# Design review: an antibody Fv against a Streptomyces helicase

Target, a Streptomyces helicase (possibly a single domain): MGVQPAEAPSAAPAATRATKGPNKAQQAFQRGLAALTQWVEREGVNRPVPRGHSEEITVDGEAEPMVVKLGVWISNTKSRRDRLDAGQLAALAELGMDWAKPVTVPQAAPDNP

Starting Fv, with VH and VL each numbered sequentially: VH: EVQLVESGGGLVQPGGSLRLSCAASGFDLEFYHMHWVRQAPGKGLEWVGLIFSLVGYTIYDPKFQDRATISADNSKNTAYLQMNSLRAEDTAVYYCARSLANFIAYWGQGTLVTVSS VL: DIQMTQSPSSLSASVGDRVTITCRASRDISNNLNWYQQKPGKAPKVLIYYADKLVEGVPSRFSGSGSGTDYTLTISSLQPEDFATYYCLQSYMLPQTFGQGTKVEIK

Co-folded model of the target and the binder:
Amino acid sequence: MGVQPAEAPSAAPAATRATKGPNKAQQAFQRGLAALTQWVEREGVNRPVPRGHSEEITVDGEAEPMVVKLGVWISNTKSRRDRLDAGQLAALAELGMDWAKPVTVPQAAPDNP
Amino acid sequence: EVQLVESGGGLVQPGGSLRLSCAASGFDLEFYHMHWVRQAPGKGLEWVGLIFSLVGYTIYDPKFQDRATISADNSKNTAYLQMNSLRAEDTAVYYCARSLANFIAYWGQGTLVTVSS
Amino acid sequence: DIQMTQSPSSLSASVGDRVTITCRASRDISNNLNWYQQKPGKAPKVLIYYADKLVEGVPSRFSGSGSGTDYTLTISSLQPEDFATYYCLQSYMLPQTFGQGTKVEIK
């Protein structure tokens, strides 16, 4: 039952690099990404997540599965996208979030014999 | 700049194992899907699998599921491919590759594995 | 998983020719179709992503089209540097799958 939306109101501050290992805001973001990964694996990258959809995930070190309100989490994350760093945006883009994708794709570094 | 360098190829006997490394620079590999793709001599490209290490996710083509392991060490910015029970048809150039927004965008130079007695 | 059928397996063409290469997916992949060029001894490089988007710096004679299950790579006026093998890749679902490749040779 439990609803554990990604709780990331303090993830944007510089403190995210103060220690190794993820803080609570990073853990919440990673759980949202894990839920979205599971959705994309099952449904493909272009299938929109329904607004009311919840996704059950398994978290290492937890005996009980965790339920993520994935539709709400995506909406909130999009609304707060200016709080995301470049790595978080890249990770969301990997999972098909159009609003996180780069505008252009540069060519790879030149091949030189 | 984005750079990927594979290593660990060479000659291996049938029944042996390989462990390949993909050293990444210019980006933090944990935020991207990191892929392994192989190509047997004169043949097409074959997707082996990927890791998304930020969330601890790996997936393989079912052909390799029971004998391949993809892993990453984020502190070394390096991805790995382990394959066991090698056969002659595993002879190939093995590429690591980085995605950008869910498609493979950047490739390493590849490392050749030859399985031969 | 999703099978990709690429055709032709090879073709011969002259400089200046228009070349078309097709890929058919075993099910709808919603434009998650990418095109790669590979020259002998080199890693592949991406030309087209999301069916019809050109990677920055790739010559405009390359274009992609299609939707659903059917996709096409077109080279409008073949140049000497375009003799290579071309692959499509679906990135809609896992496992990602390549087409068999199309070798473009000089006539």

All structures and effects on binding described here are computed predictions, not measurements.

## The target's helices and C-terminal tail

Trial 1 is VH Y32L + VL E56W. The tyrosine rests on target A90 and E94, while the glutamate forms backbone hydrogen bonds with target V105 and Q107. The variant ranks far lower than the starting baseline. The leucine keeps only E94, the tryptophan grazes Q107, and the pose shifts. VH H33 and A101 lose their backbone hydrogen bonds to target E94, a likely cost that cannot be assigned to either substitution alone.

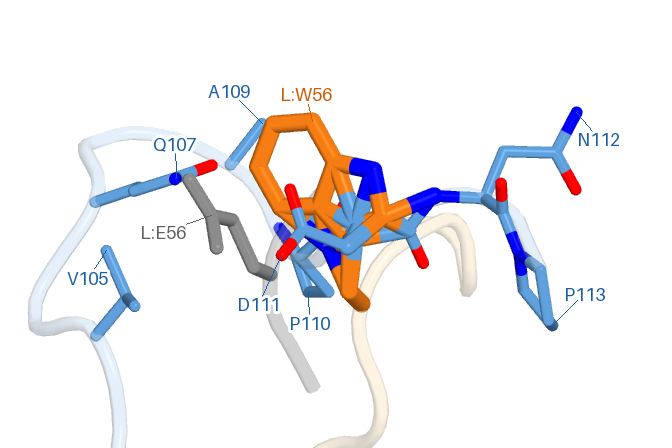
VL E56W near target V105 and Q107, with the old side chain gray, the new one orange and target residues blue. Throughout, dashed lines are the polar contacts of just the one model drawn; the description keeps to bonds found in a majority of the models.

Trial 2, VH V55L + VH F103M, changes residues touching target L33 and A34, and target V105, respectively. It scores far below the baseline. No reliable pose emerges, so contacts cannot explain why two hydrophobic replacements cost so much.

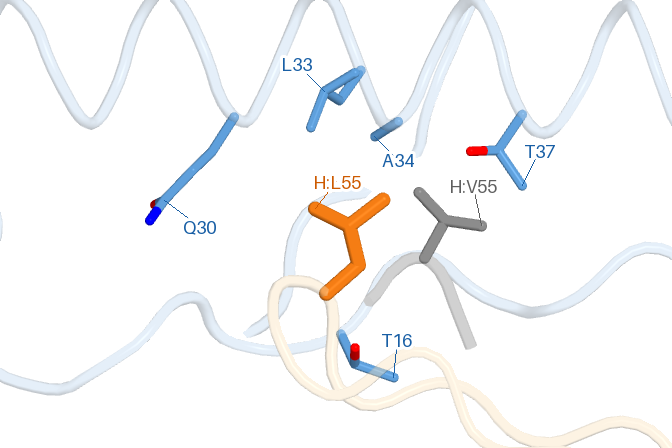
VH V55L beside target L33, A34 and T37.

In trial 3, VH L54A + VH F103Y replaces a leucine against target Q30 and L33 and the phenylalanine on target V105. The design ranks much lower. In a shifted pose, the alanine makes only a backbone hydrogen bond to Q30, and the tyrosine has no stable partner. Lost hydrophobic packing probably outweighs new salt bridges from VL K39 and K45 to target D111.

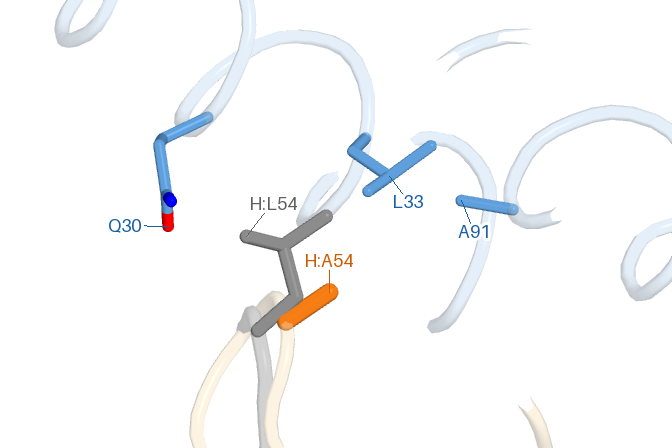
VH L54A with target Q30, L33 and A91.

Trial 4 combines VH L54F + VL Y50L, changing that same leucine and a tyrosine with no persistent contact. It scores below the baseline. The phenylalanine reaches target F29, L33 and A91, while VL L50 stays unengaged. The pose moves and VL E56 loses its backbone bond to target V105, so accommodating the larger ring may carry a cost elsewhere.

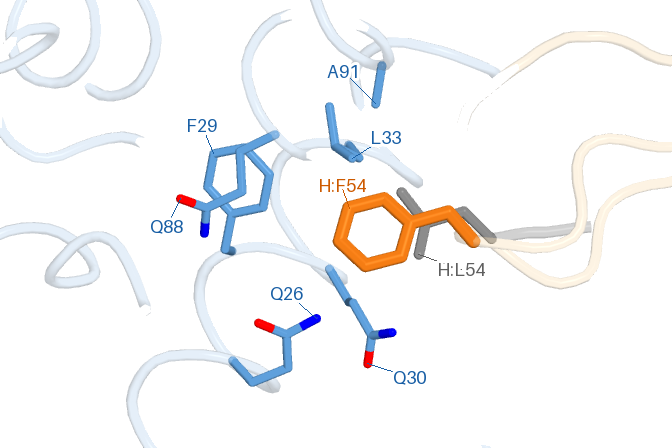
VH L54F among target F29, Q30, L33 and A91.

## The target's 44–46 loop and nearby helices

Trial 5 is VH F31D + VL S30F. The phenylalanine covers target G87, and the serine touches target N46 and hydrogen-bonds to it through its backbone. The pair falls far below the baseline. With no dependable pose predicted, the cause remains unclear.

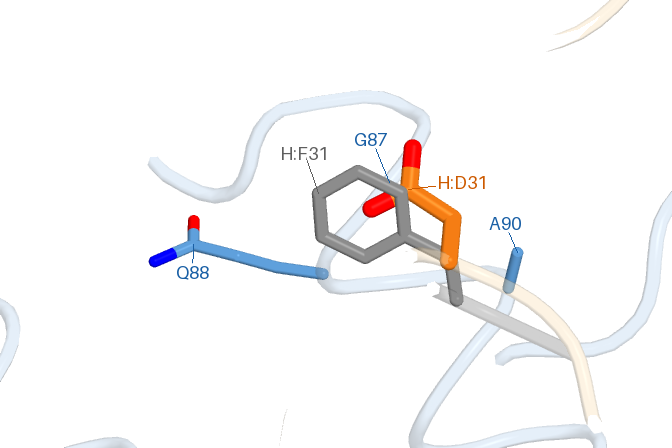
VH F31D near target G87, Q88 and A90.

Trial 6, VH L54I + VL M93K, replaces the leucine on target Q30 and L33 and a methionine that only brushes target residues 41–44. It ranks higher, and both substitutions enter the baseline. The isoleucine retains L33, while the lysine lies along target E43 and G44 and hydrogen-bonds to the R42 backbone. Lysine plausibly suits this acidic helix end and its exposed carbonyls, although its contribution is not isolated.

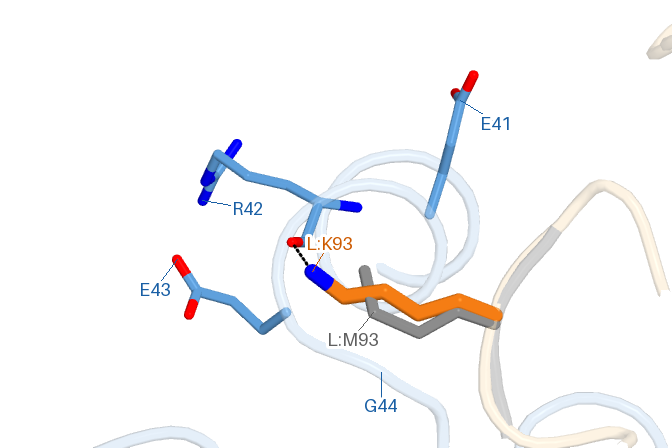
VL M93K beside target E41, R42, E43 and G44.

Trial 7 makes VH F31G alone, removing the ring over target G87. The result ranks lower than the new baseline. The glycine forms a backbone hydrogen bond with target A91, but VH H33 loses its backbone bond to target E94. A broad side chain may be useful for covering the shallow surface that G87 leaves on its helix.

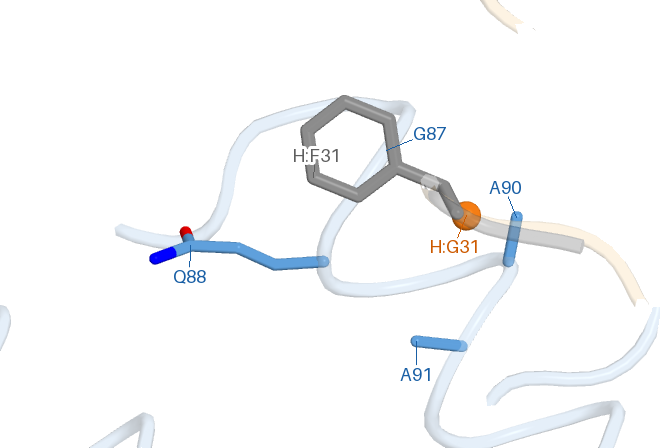
VH F31G with target G87, A90 and A91.

Trial 8, VH F52L, shrinks a residue spanning target A91, E94 and L95. It scores below the baseline. Leucine reaches only target L95, suggesting that this patch needs the ring's breadth as well as its hydrophobicity.

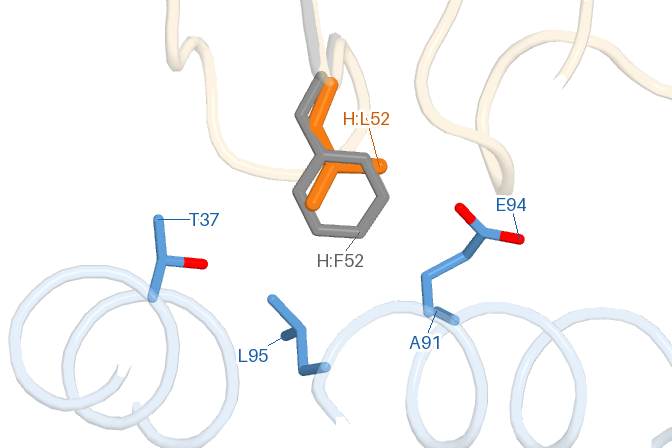
VH F52L facing target A91, E94 and L95.

Trial 9 introduces VH N102D + VL N32D. The VH asparagine contacts target V45 and E94, and the VL asparagine skims target V45 and N46. This variant ranks far lower. VL D32 gains a hydrogen bond to N46, but VH D102 keeps only V45, the pose shifts, and VH L100 leaves target P102 and V105. Repulsion between the added negative charge and target E94 is a plausible cause.

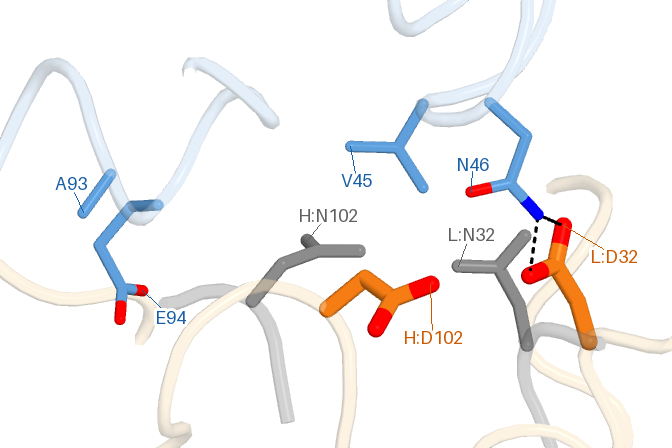
VH N102D + VL N32D near target V45, N46 and E94.

## Around target E41

Trial 10 is VH V55D + VH Y57F. The valine sits on target L33 and A34, while the tyrosine touches target T37 and hydrogen-bonds to E41. The design scores far below the baseline. There is no trustworthy pose to inspect, but a charge on a nonpolar patch, the missing hydroxyl, or both could be responsible.

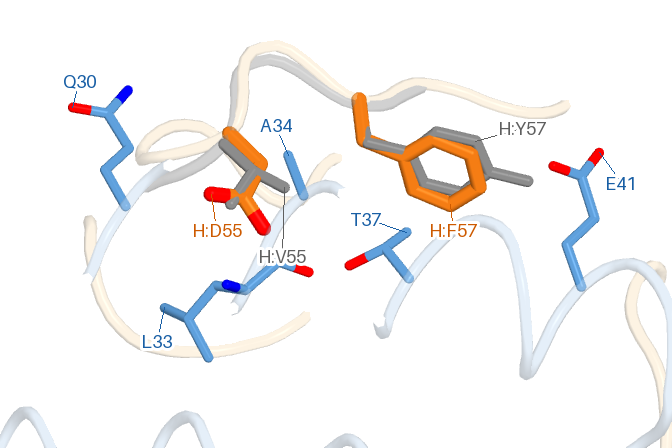
VH V55D + VH Y57F laid onto the earlier design's pose, near target L33, A34, T37 and E41.

Trial 11, VL P95L, replaces a CDR-L3 proline that has no lasting target contact. It scores above the baseline and is carried forward. The leucine's backbone hydrogen-bonds to target E41, which also gains contacts with VL K93 and VH I59 while losing VH Y57. VL N32 now bonds to target N46. Proline lacks a backbone NH, so the gain may come from supplying that donor and relaxing the loop, more than from leucine's side chain.

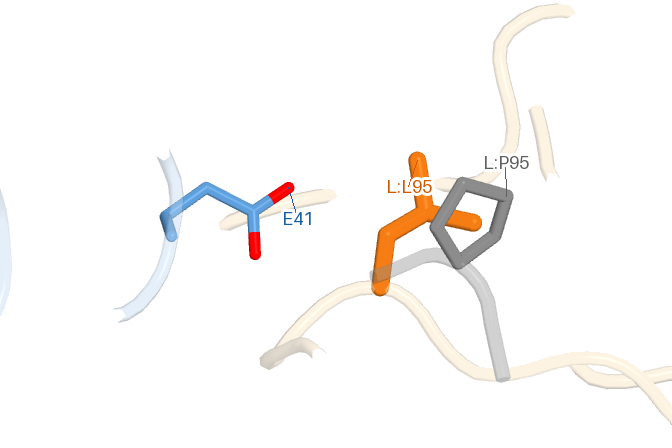
VL P95L beside target E41.

## The rim around target E94

In trial 12, VH L100K + VL S30Q changes a leucine on target P102 and P106 and the serine against target N46. The ranking is about level, and the baseline stays. Glutamine keeps N46, whereas lysine leaves the prolines and only brushes target E94. The proline contacts may be dispensable, or offset by VH Y32 settling against E94.

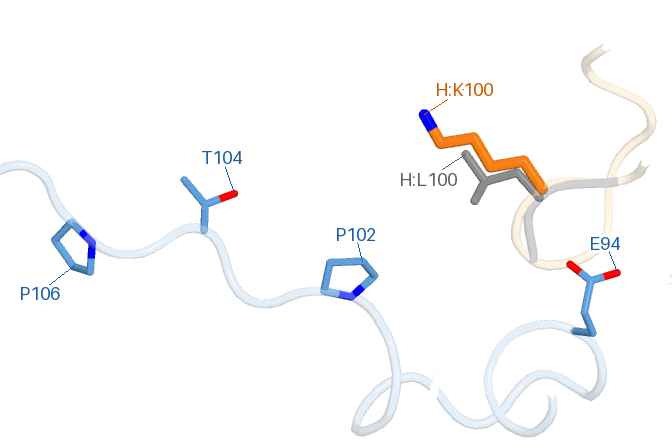
VH L100K with target E94, P102 and P106.

Trial 13, VH F31I + VH I54P, alters the residues over target G87 and L33, respectively. It ranks much lower. The new isoleucine touches target G87 and A90, but proline gives up L33 and makes only a backbone hydrogen bond to target Q30. Lost packing or a constrained CDR-H2 may contribute, as may removal of the ring at VH 31.

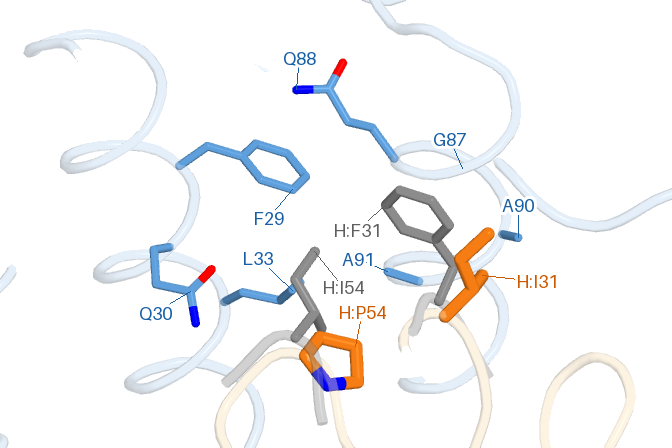
VH F31I + VH I54P near target Q30, L33, G87 and A90.

Trial 14 is VH S99N + VH L100Y. The serine hydrogen-bonds to target E94, and the leucine lies on target P102 and P106. The pair scores roughly even with the baseline and is not kept. Asparagine preserves the E94 bond, and tyrosine covers both prolines while bonding to the target T104 backbone. VH H33 loses a hydrogen bond to E94, perhaps cancelling that gain.

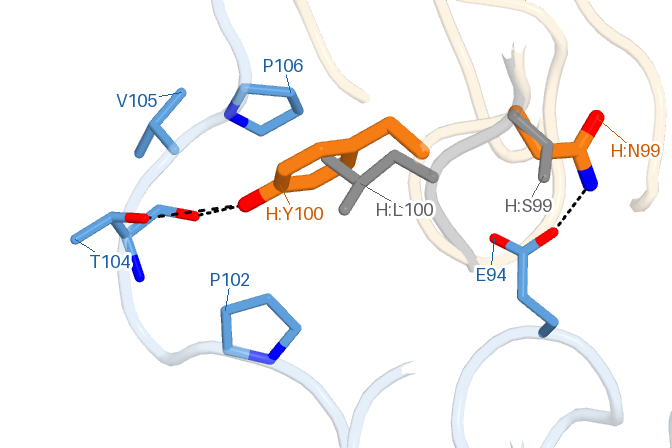
VH S99N + VH L100Y beside target E94, P102, T104 and P106.

## Aromatic residues facing the helix, loop and tail

Trial 15 makes VH F52S + VL Y92H. The phenylalanine spans target A91, E94 and L95. The tyrosine lies against target E43 and G44 and hydrogen-bonds to the backbones of E43 and V45. The variant ranks lower. Serine has no stable contact, histidine keeps G44 and V45 but loses E43, and in the shifted pose VL L95 no longer bonds to target E41. Lost coverage at VH 52 would agree with trial 8, though either substitution could contribute.

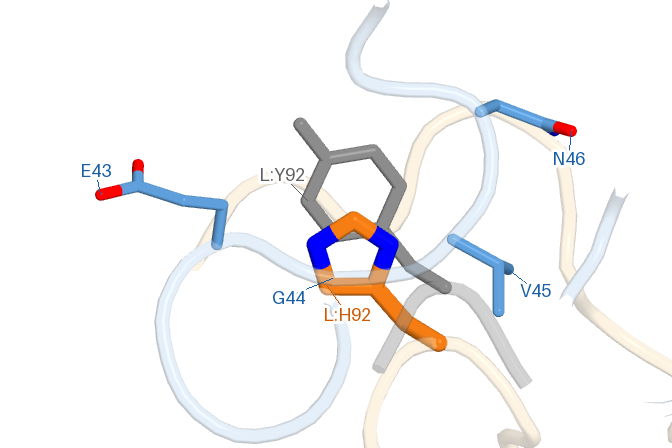
VL Y92H with target E43, G44, V45 and N46.

Trial 16, VH F103L, replaces a ring that has no consistent target contact in this baseline. The ranking is essentially unchanged, and the baseline stands. Leucine reaches target V105, but the pose shifts and VL K93 loses its bond to the target E41 backbone, apparently an even trade.

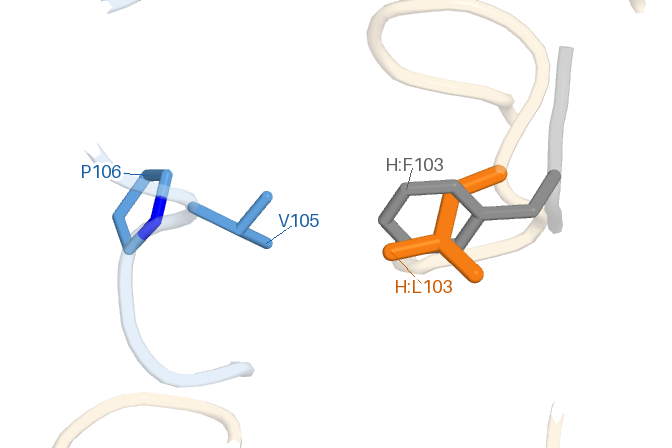
VH F103L near target V105 and P106.

## The whole interface

The best design carries VH L54I + VL M93K + VL P95L and ranks far higher than the start, with a confidently predicted interface.

Its sequence is: VH: EVQLVESGGGLVQPGGSLRLSCAASGFDLEFYHMHWVRQAPGKGLEWVGLIFSIVGYTIYDPKFQDRATISADNSKNTAYLQMNSLRAEDTAVYYCARSLANFIAYWGQGTLVTVSS VL: DIQMTQSPSSLSASVGDRVTITCRASRDISNNLNWYQQKPGKAPKVLIYYADKLVEGVPSRFSGSGSGTDYTLTISSLQPEDFATYYCLQSYKLLQTFGQGTKVEIK

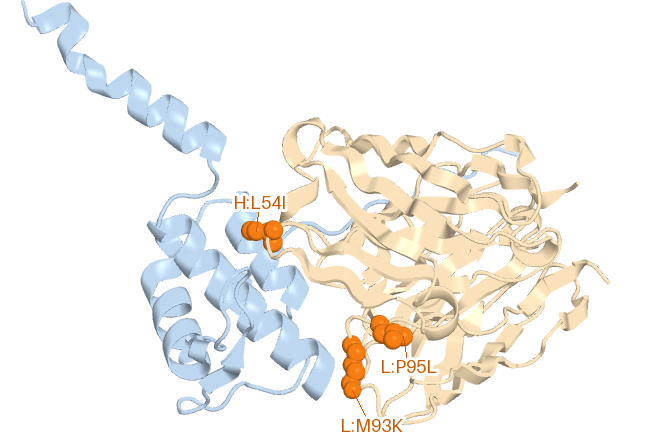
The whole final complex, with the target pale blue, the binder pale orange and side chains that differ from the start as orange spheres.

The predictions favor hydrogen bonds around two target glutamates. Target E94 is held by VH H33, VH S99 and the VH A101 backbone. Target E41 is held by VL K93 and the backbones of VL L94 and L95. That network appears to benefit from replacing proline at VL 95, the only gain isolated by a single substitution, and probably from lysine at VL 93. VL Y92 extends it across target residues 43–45.

On the helices, the predictions prefer hydrophobic side chains of matching size: phenylalanine at VH 31 over target G87 and at VH 52 over target A91, E94 and L95. Branched aliphatic residues at VH 54 and 55 appear to suit target L33 and A34, although that evidence comes only from paired substitutions. Near the tail, VH 100 appears tolerant and VH 103 accepts leucine, without a predicted gain.

The predictions argue against shrinking the rings at VH 31 or 52. Less directly, they also disfavor alanine, phenylalanine or proline at VH 54, and aspartate near target E94 or the nonpolar helix patches.